# Substitutions in an antibody Fv modelled against a PRD domain protein

The target is a PRD domain protein (TIGR03582 family) from Dielma fastidiosa.

Target sequence: MKLKYLDTILNNSDVSAEVSEEIVRCMKQVDEKLKQLKIEFSDENAEMVFTNHLVALTKRILSKEFIPDLDDSLMEGVSLQAMQLSEELVKDLFESHGCEVNKSELFLVATHIQLYLENRKDGKNNE

Starting Fv, with VH and VL each numbered sequentially: VH: EVQLVESGGGVVQPGRSLRLSCAASEFTFSKYAMHWVRQAPGKGLEWVALISYDGKQKYYADSVKGRFTISRDNSKNTLYLQMNSLRAEDTAVYYCARGSQIPAPGAGYMDVWGQGTTVTVSS VL: EIVMTQSPAFMSATPGDKVNISCKASQDIVQYLNWYQQKPGEAAIFIIQEVLLRLPGISPRFSGSGYGTDFTLTINNIESEDAAYYFCLQGFFYPLTFGGGTKVEIK

Structure prediction before any mutation:
Amino acid sequence: MKLKYLDTILNNSDVSAEVSEEIVRCMKQVDEKLKQLKIEFSDENAEMVFTNHLVALTKRILSKEFIPDLDDSLMEGVSLQAMQLSEELVKDLFESHGCEVNKSELFLVATHIQLYLENRKDGKNNE
Amino acid sequence: EVQLVESGGGVVQPGRSLRLSCAASEFTFSKYAMHWVRQAPGKGLEWVALISYDGKQKYYADSVKGRFTISRDNSKNTLYLQMNSLRAEDTAVYYCARGSQIPAPGAGYMDVWGQGTTVTVSS
Amino acid sequence: EIVMTQSPAFMSATPGDKVNISCKASQDIVQYLNWYQQKPGEAAIFIIQEVLLRLPGISPRFSGSGYGTDFTLTINNIESEDAAYYFCLQGFFYPLTFGGGTKVEIK
Repeated sequence: MKLKYLDTILNNSDVSAEVSEEIVRCMKQVDEKLKQLKIEFSDENAEMVFTNHLVALTKRILSKEFIPDLDDSLMEGVSLQAMQLSEELVKDLFESHGCEVNKSELFLVATHIQLYLENRKDGKNNE
Repeated sequence: EVQLVESGGGVVQPGRSLRLSCAASEFTFSKYAMHWVRQAPGKGLEWVALISYDGKQKYYADSVKGRFTISRDNSKNTLYLQMNSLRAEDTAVYYCARGSQIPAPGAGYMDVWGQGTTVTVSS
Repeated sequence: EIVMTQSPAFMSATPGDKVNISCKASQDIVQYLNWYQQKPGEAAIFIIQEVLLRLPGISPRFSGSGYGTDFTLTINNIESEDAAYYFCLQGFFYPLTFGGGTKVEIK
């Protein structure tokens, strides 16, 4: 995750300087988790889209206003591995802000991780 | 290089049926969701239907639900649209389009489109 | 269900202009807004995915912005080849829905 995307994304946001600083802090912590989990995007555009999603998630966590509950049938398109990585990636983000981990938000993060997993299989062995 | 070629359009009377086909080449068809999109003469784009890569999930616009059936044959790299009980308002160019590899919320985009096949429903 | 409202329906521009096309969703679609370009008699071309992601081969003159319900496609330094219809598409929930389109003409 490239921190320069944060400037572009946050300039399009209507948030206070305090909220912007908290978002930057949260994104640095998530980036360290990405490195620990060895999640690497080979495509700069996919990385930017994922970064935008994580910023949006952080804003929702700070406001405690989450997306609507998604139907369980949607889980069929996302692997258990992607869901587990999603939770590992963002669980601390929820809990450090006094929020319970939201399943529907995990699904949306997991869709990006699933795309990463599928593209890794198509492009190369990830050793 | 990805190519999608639609066929099966024509002129038909209301109440009749048509089956559209879309031949896919130069990509691994069985890894992608596929869509149909239509455009009535002089009008905007209307999404019609989606089928997941494995054929297990299908979604339809309200305007065609119950009348149209999307299907695919991954062994032939072909997408289908069975259109029953056709109405004058179904008159349009029908485009085949390649979707995402993952049928999930937020993955509703179409990255490669065919050139379309024309369906005219008139008395 | 999710209604996408584009404005303006039509605009005329001179080469070198900056143009903005608005797309508004009837409910929150987060960042799942896509942009398409369609020239007369042709299939649409995918130009921007999920607000910000410019697809391979798309000129850097195209950019997107917005979040939630209000979105904008911007064309900087517009050229004669950009004359086309532009459509937004929400990709968040089925049924997928397009905006009504914006016709851009170049003088």

Every structure and every verdict on binding here is computed, not measured.

## VH P105W

In the starting design, our first template, VH Pro105 in CDR-H3 rests against target Leu74. Is P105W affinity-enhancing, affinity-reducing or affinity-neutral?

Prediction: Affinity-reducing. The mutant cannot be placed reliably on the target. Tryptophan may be too bulky here, or the loop may need proline's rigidity. We keep the template.

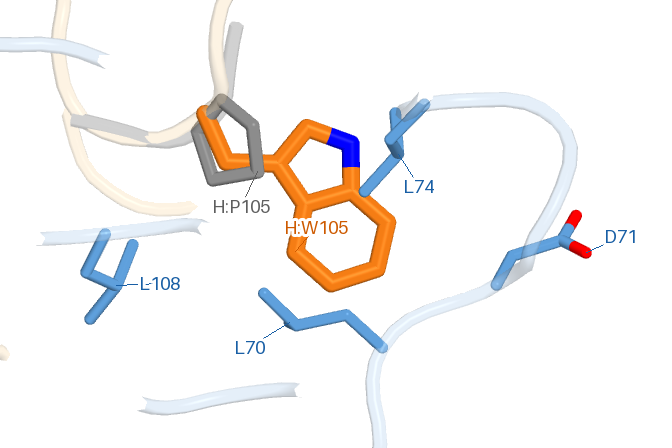
VH P105W near target Leu70, Asp71, Leu74 and Leu108, with the old side chain gray, the new one orange and target residues blue. These views use one predicted model apiece and draw its polar contacts as dashes; some don't hold up in repeat predictions, and the text doesn't count them.

## VL Q31D/E50T

VL Gln31 in CDR-L1 hydrogen-bonds to target His53, while VL Glu50 in CDR-L2 grazes target Val49, Asn52 and His112. Would swapping the template for Q31D/E50T improve our hit?

Prediction: No, a setback. No dependable binding mode emerges. Aspartate is shorter than glutamine and may miss the histidine, though the threonine could also be responsible. The template stays.

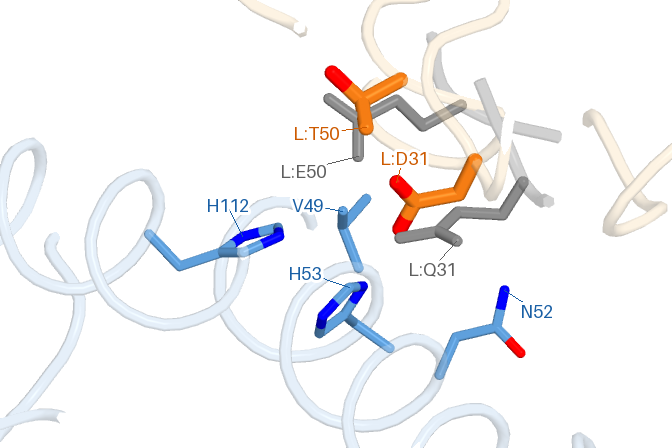
VL Q31D/E50T with target Val49, Asn52, His53 and His112.

## VH I102V

VH Ile102 in CDR-H3 lies against target Gln114. What does I102V do to affinity?

Prediction: Leaves it about the same. Valine leans on target Leu115 instead. Both side chains are branched and hydrophobic, so one contact probably substitutes for the other. Isoleucine stays in the template.

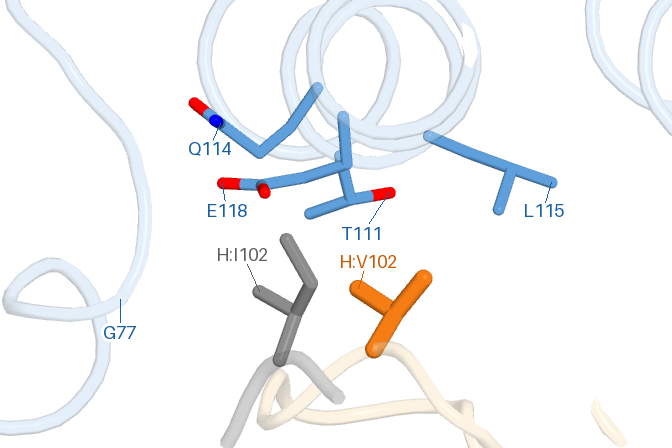
VH I102V with target Gly77, Thr111, Gln114, Leu115 and Glu118.

## VL L55R

VL Leu55 in CDR-L2 has no consistent contact with the target. Does L55R help, hurt or make no difference?

Prediction: It helps. Arginine only brushes target Asn45, too little to explain the gain. A positive charge may suit this acidic target, but that is conjecture. The mutant becomes the template.

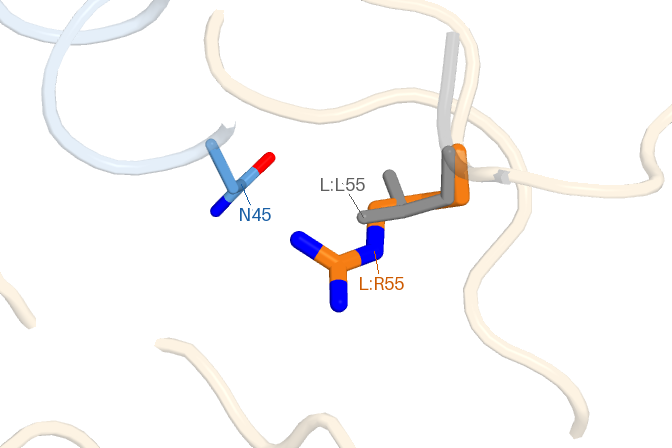
VL L55R beside target Asn45.

## VL Y32G/F92G

VL Tyr32 in CDR-L1 hydrogen-bonds to target His53 and presses on Leu108. VL Phe92 in CDR-L3 skims target Leu70 and Leu108. Is binding lost with Y32G/F92G?

Prediction: Yes, it declines sharply. The Fv finds no well-defined position. Two glycines remove both aromatic rings and a hydrogen-bonding hydroxyl, and probably loosen the loops. We cannot tell which loss matters more, and carry neither substitution forward.

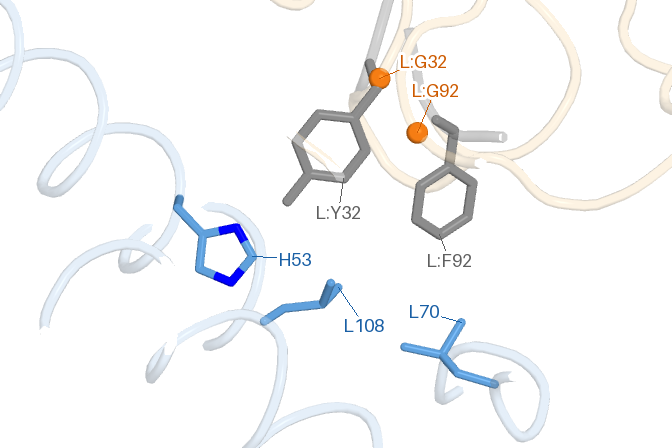
VL Y32G/F92G with target His53, Leu70 and Leu108.

## VH K31Y and VL F92Y

VH Lys31 in CDR-H1 forms a salt bridge with target Asp122, and VL Phe92 lightly touches target Leu70 and Leu108. With K31Y/F92Y, does the binder become less sticky?

Prediction: Yes, much less sticky. The modelled complex is too uncertain to read. Tyrosine cannot replace lysine's charge, and a hydroxyl at VL 92 may sit poorly among leucines. Either could account for the drop, and the template stands.

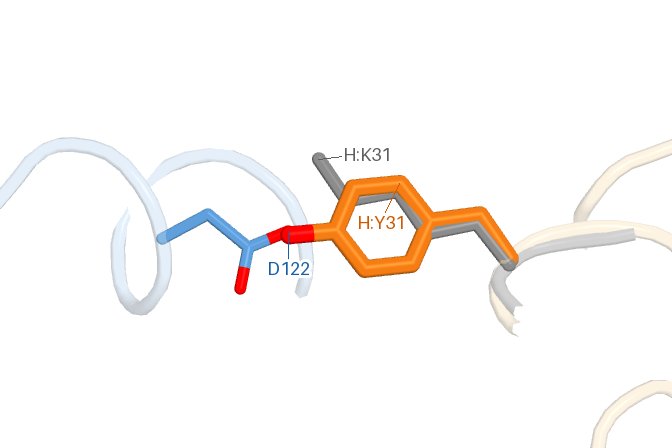
VH K31Y beside target Asp122.

## VL V30Y

VL Val30 in CDR-L1 contacts Ile67, in a target loop. How would you categorise V30Y: affinity-enhancing, affinity-reducing or affinity-neutral?

Prediction: Strongly affinity-enhancing. Tyrosine covers both Ile67 and Pro68 of the target. Elsewhere, VH Gln57 gains a hydrogen bond to the backbone of target Ser73, while VL Tyr32 leaves target Leu108.

Aromatic rings stack well on proline, and the broader nonpolar contact probably anchors this loop better than valine can. This is our new template.

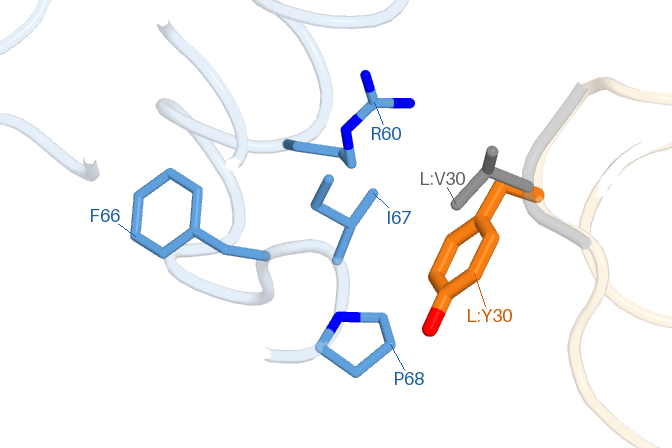
VL V30Y with target Arg60, Phe66, Ile67 and Pro68.

## VH I102P/P105S

VH Ile102 now nestles against target Thr111, Gln114 and Leu115, and VH Pro105 against target Leu70 and Leu74. Would I102P/P105S give us a better hit than the template?

Prediction: No, a step back. VH Pro102 makes no lasting contact, and VH Ser105 meets target His112 instead of the leucines. VH Ala104 also loses target Phe107.

There are new contacts, from VH Pro103 to target Val78 and Thr111 and from VH Gln57 to target Ser73, but they apparently do not compensate. Moving a proline probably reshapes CDR-H3 and spoils its hydrophobic fit. We retain the template.

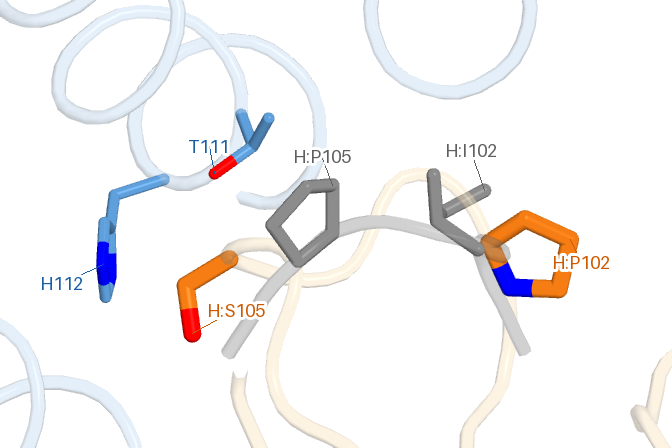
VH I102P/P105S with target Thr111 and His112.

## VL Y30R/R55E

VL Tyr30 covers target Ile67 and Pro68, while VL Arg55 just reaches target Asn45. What happens to affinity with Y30R/R55E?

Prediction: It falls steeply. No trustworthy arrangement of the complex appears. Arginine replaces a ring with a positive charge beside a nonpolar patch, near target Arg60, and glutamate reverses the charge at VL 55. Both are plausible causes, so neither takes sole blame. The template is unchanged.

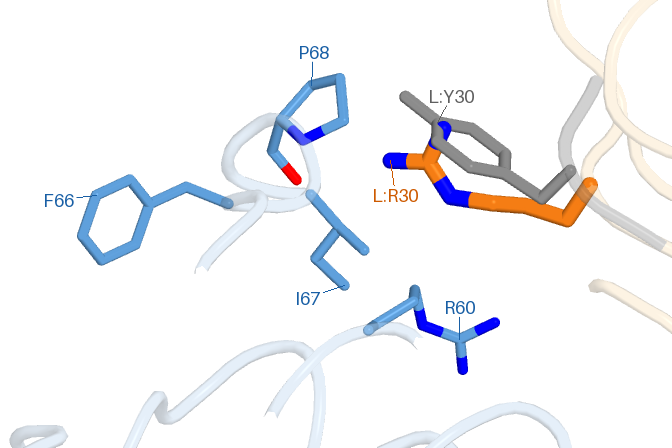
VL Y30R with target Arg60, Phe66, Ile67 and Pro68.

## VL Q31S

In the current template, VL Gln31 sits against target Ala56 and hydrogen-bonds to Arg60. How do you rate Q31S: helpful, harmful or neutral?

Prediction: Very harmful. This single substitution leaves the Fv's placement uncertain. Serine can form hydrogen bonds, but is probably too short to cover the alanine and reach the arginine. Glutamine stays.

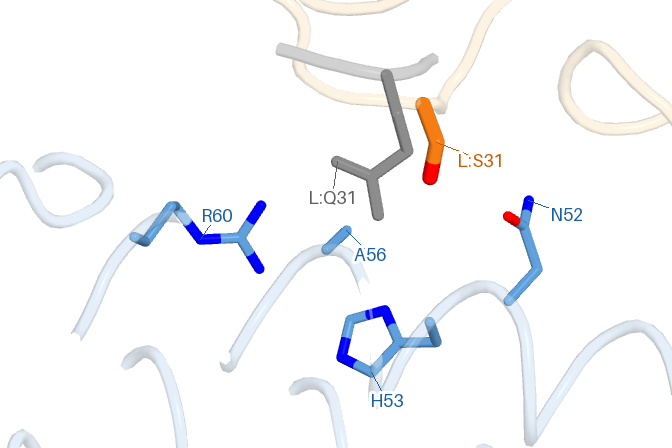
VL Q31S with target Asn52, His53, Ala56 and Arg60.

## VL Y30V/Q31P

VL Tyr30 lies on target Ile67 and Pro68, and its neighbour VL Gln31 engages target Ala56 and Arg60. Does Y30V/Q31P cost us binding?

Prediction: Yes, a great deal. The model offers no convincing complex. Valine undoes an earlier large gain, while proline removes glutamine's amide and constrains the backbone. Both probably contribute, and we keep the template.

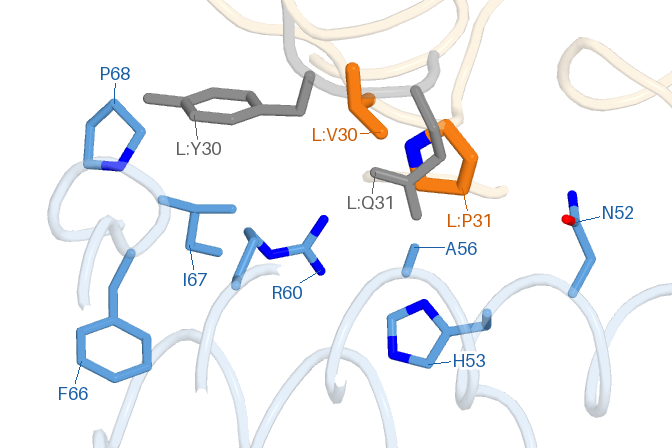
VL Y30V/Q31P with target Asn52, His53, Ala56, Arg60, Phe66, Ile67 and Pro68.

## VH K31N and VL F92K

VH Lys31 still pairs with target Asp122, and VL Phe92 now rests on target Ile67. Does K31N/F92K make the binder less sticky?

Prediction: Yes, far less sticky. Its position on the target is unresolved. Asparagine cannot form the salt bridge, and lysine brings charge to a hydrophobic contact. As with K31Y/F92Y, these positions change together, so their effects cannot be separated. The template remains.

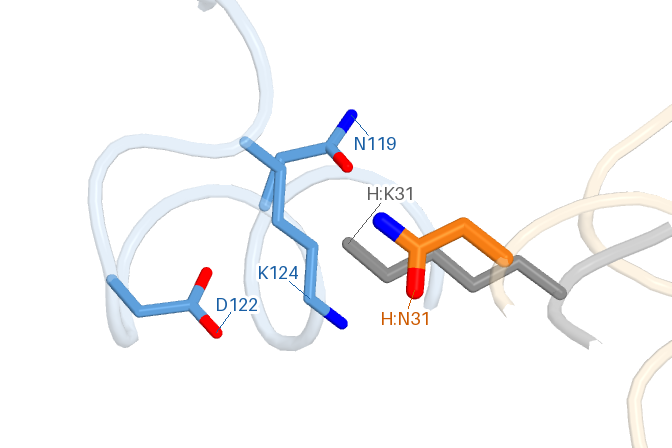
VH K31N with target Asn119, Asp122 and Lys124.

## VH Q101R and VL Y30F

VH Gln101 in CDR-H3 touches target Leu115, and VL Tyr30 covers target Ile67 and Pro68. Is Q101R/Y30F affinity-enhancing, affinity-reducing or affinity-neutral?

Prediction: Affinity-enhancing. VH Arg101 keeps the Leu115 contact and adds a hydrogen bond to target Asn119 and a salt bridge with Asp122. VL Phe30 retains both of tyrosine's partners, suggesting that the hydroxyl is dispensable.

Arginine's long stem and charged tip suit a leucine lying near polar and acidic residues. That is a plausible source of the gain, although neither substitution is tested alone. Both enter the template.

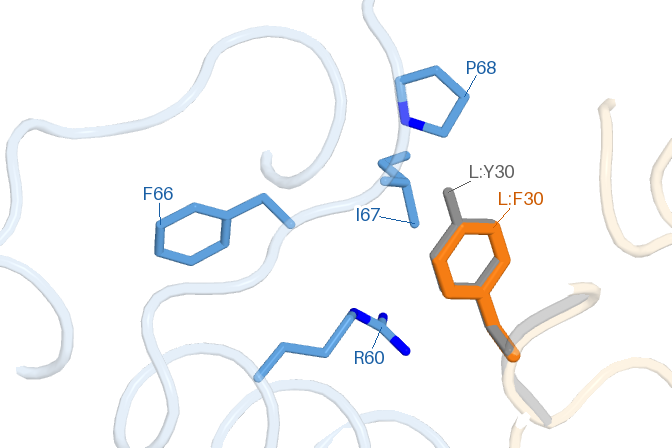
VL Y30F with target Arg60, Phe66, Ile67 and Pro68.

## VH R101V and VL P56L

VH Arg101 engages target Leu115, Asn119 and Asp122, while VL Pro56 in CDR-L2 grazes target Asn45. Would trading the template for R101V/P56L improve our hit?

Prediction: No, a large setback. VH Val101 holds Leu115 but loses both polar links, and VL Leu56 has no stable contact. VL Arg55 gains a hydrogen bond to target Asn45, but VH Ile102 loses target Leu115, VL Gln31 its bond to target His53, and VL Phe93 its contact with target Pro68.

Losing arginine's charged tip probably matters, though replacing the proline may also disturb the fit. The template stays.

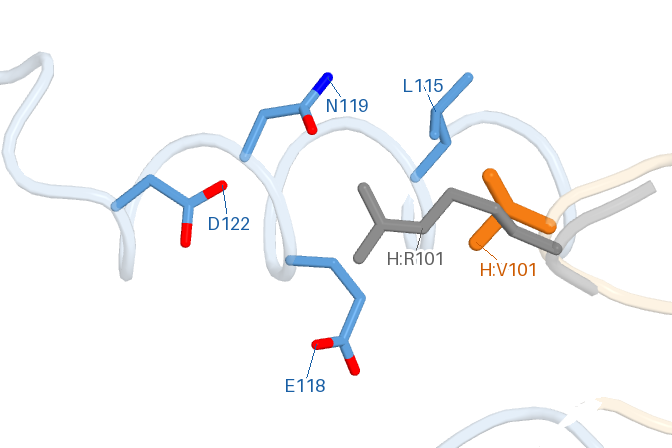
VH R101V with target Leu115, Glu118, Asn119 and Asp122.

## What this target wants from a binder

The best design carries VH Q101R and VL V30F/L55R. It is predicted to bind far better than the starting Fv, with a confidently modelled interface.

Final sequence: VH: EVQLVESGGGVVQPGRSLRLSCAASEFTFSKYAMHWVRQAPGKGLEWVALISYDGKQKYYADSVKGRFTISRDNSKNTLYLQMNSLRAEDTAVYYCARGSRIPAPGAGYMDVWGQGTTVTVSS VL: EIVMTQSPAFMSATPGDKVNISCKASQDIFQYLNWYQQKPGEAAIFIIQEVLLRRPGISPRFSGSGYGTDFTLTINNIESEDAAYYFCLQGFFYPLTFGGGTKVEIK

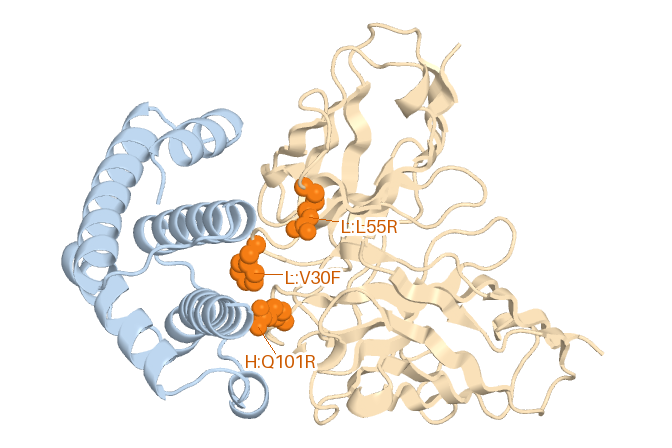
The whole final complex, with the target pale blue, the binder pale orange and side chains that differ from the start as orange spheres.

The predictions favor an aromatic ring at VL 30, over target Ile67 and Pro68, with VL Phe92 and Phe93 sharing that patch. Next door they favor a long, neutral hydrogen-bonding side chain: VL Gln31 reaches target His53, Ala56 and Arg60, while VL Tyr32 also bonds to His53. Arginine is preferred to leucine at VL 55, for unclear reasons.

On the heavy chain, they favor positive charge facing target Asp122, supplied by VH Lys31 and Arg101, although this evidence comes from paired substitutions. The CDR-H3 tip appears to need compact, nonpolar residues: isoleucine or valine at VH 102 by target Leu115, VH Ala104 on target Phe107 and Thr111, and VH Pro105 on target Leu70 and Leu74.

Other modelled contacts are never varied alone. VL Leu52 lies on target Ile9 and Asn12, and VL Leu53 on target Met48, Val49 and Asn52. Hydrogen bonds join VL Glu50 to target Asn52, VL Tyr67 to target Arg60, and VH Gln57 to target Ser73.

The predictions argue against shortening VL Gln31 or replacing VH Pro105 with a bulky ring. With less certainty about individual causes, they also disfavor stripping out the light chain's aromatics, putting charge on the Ile67 patch, moving the CDR-H3 proline and giving up either salt bridge to Asp122.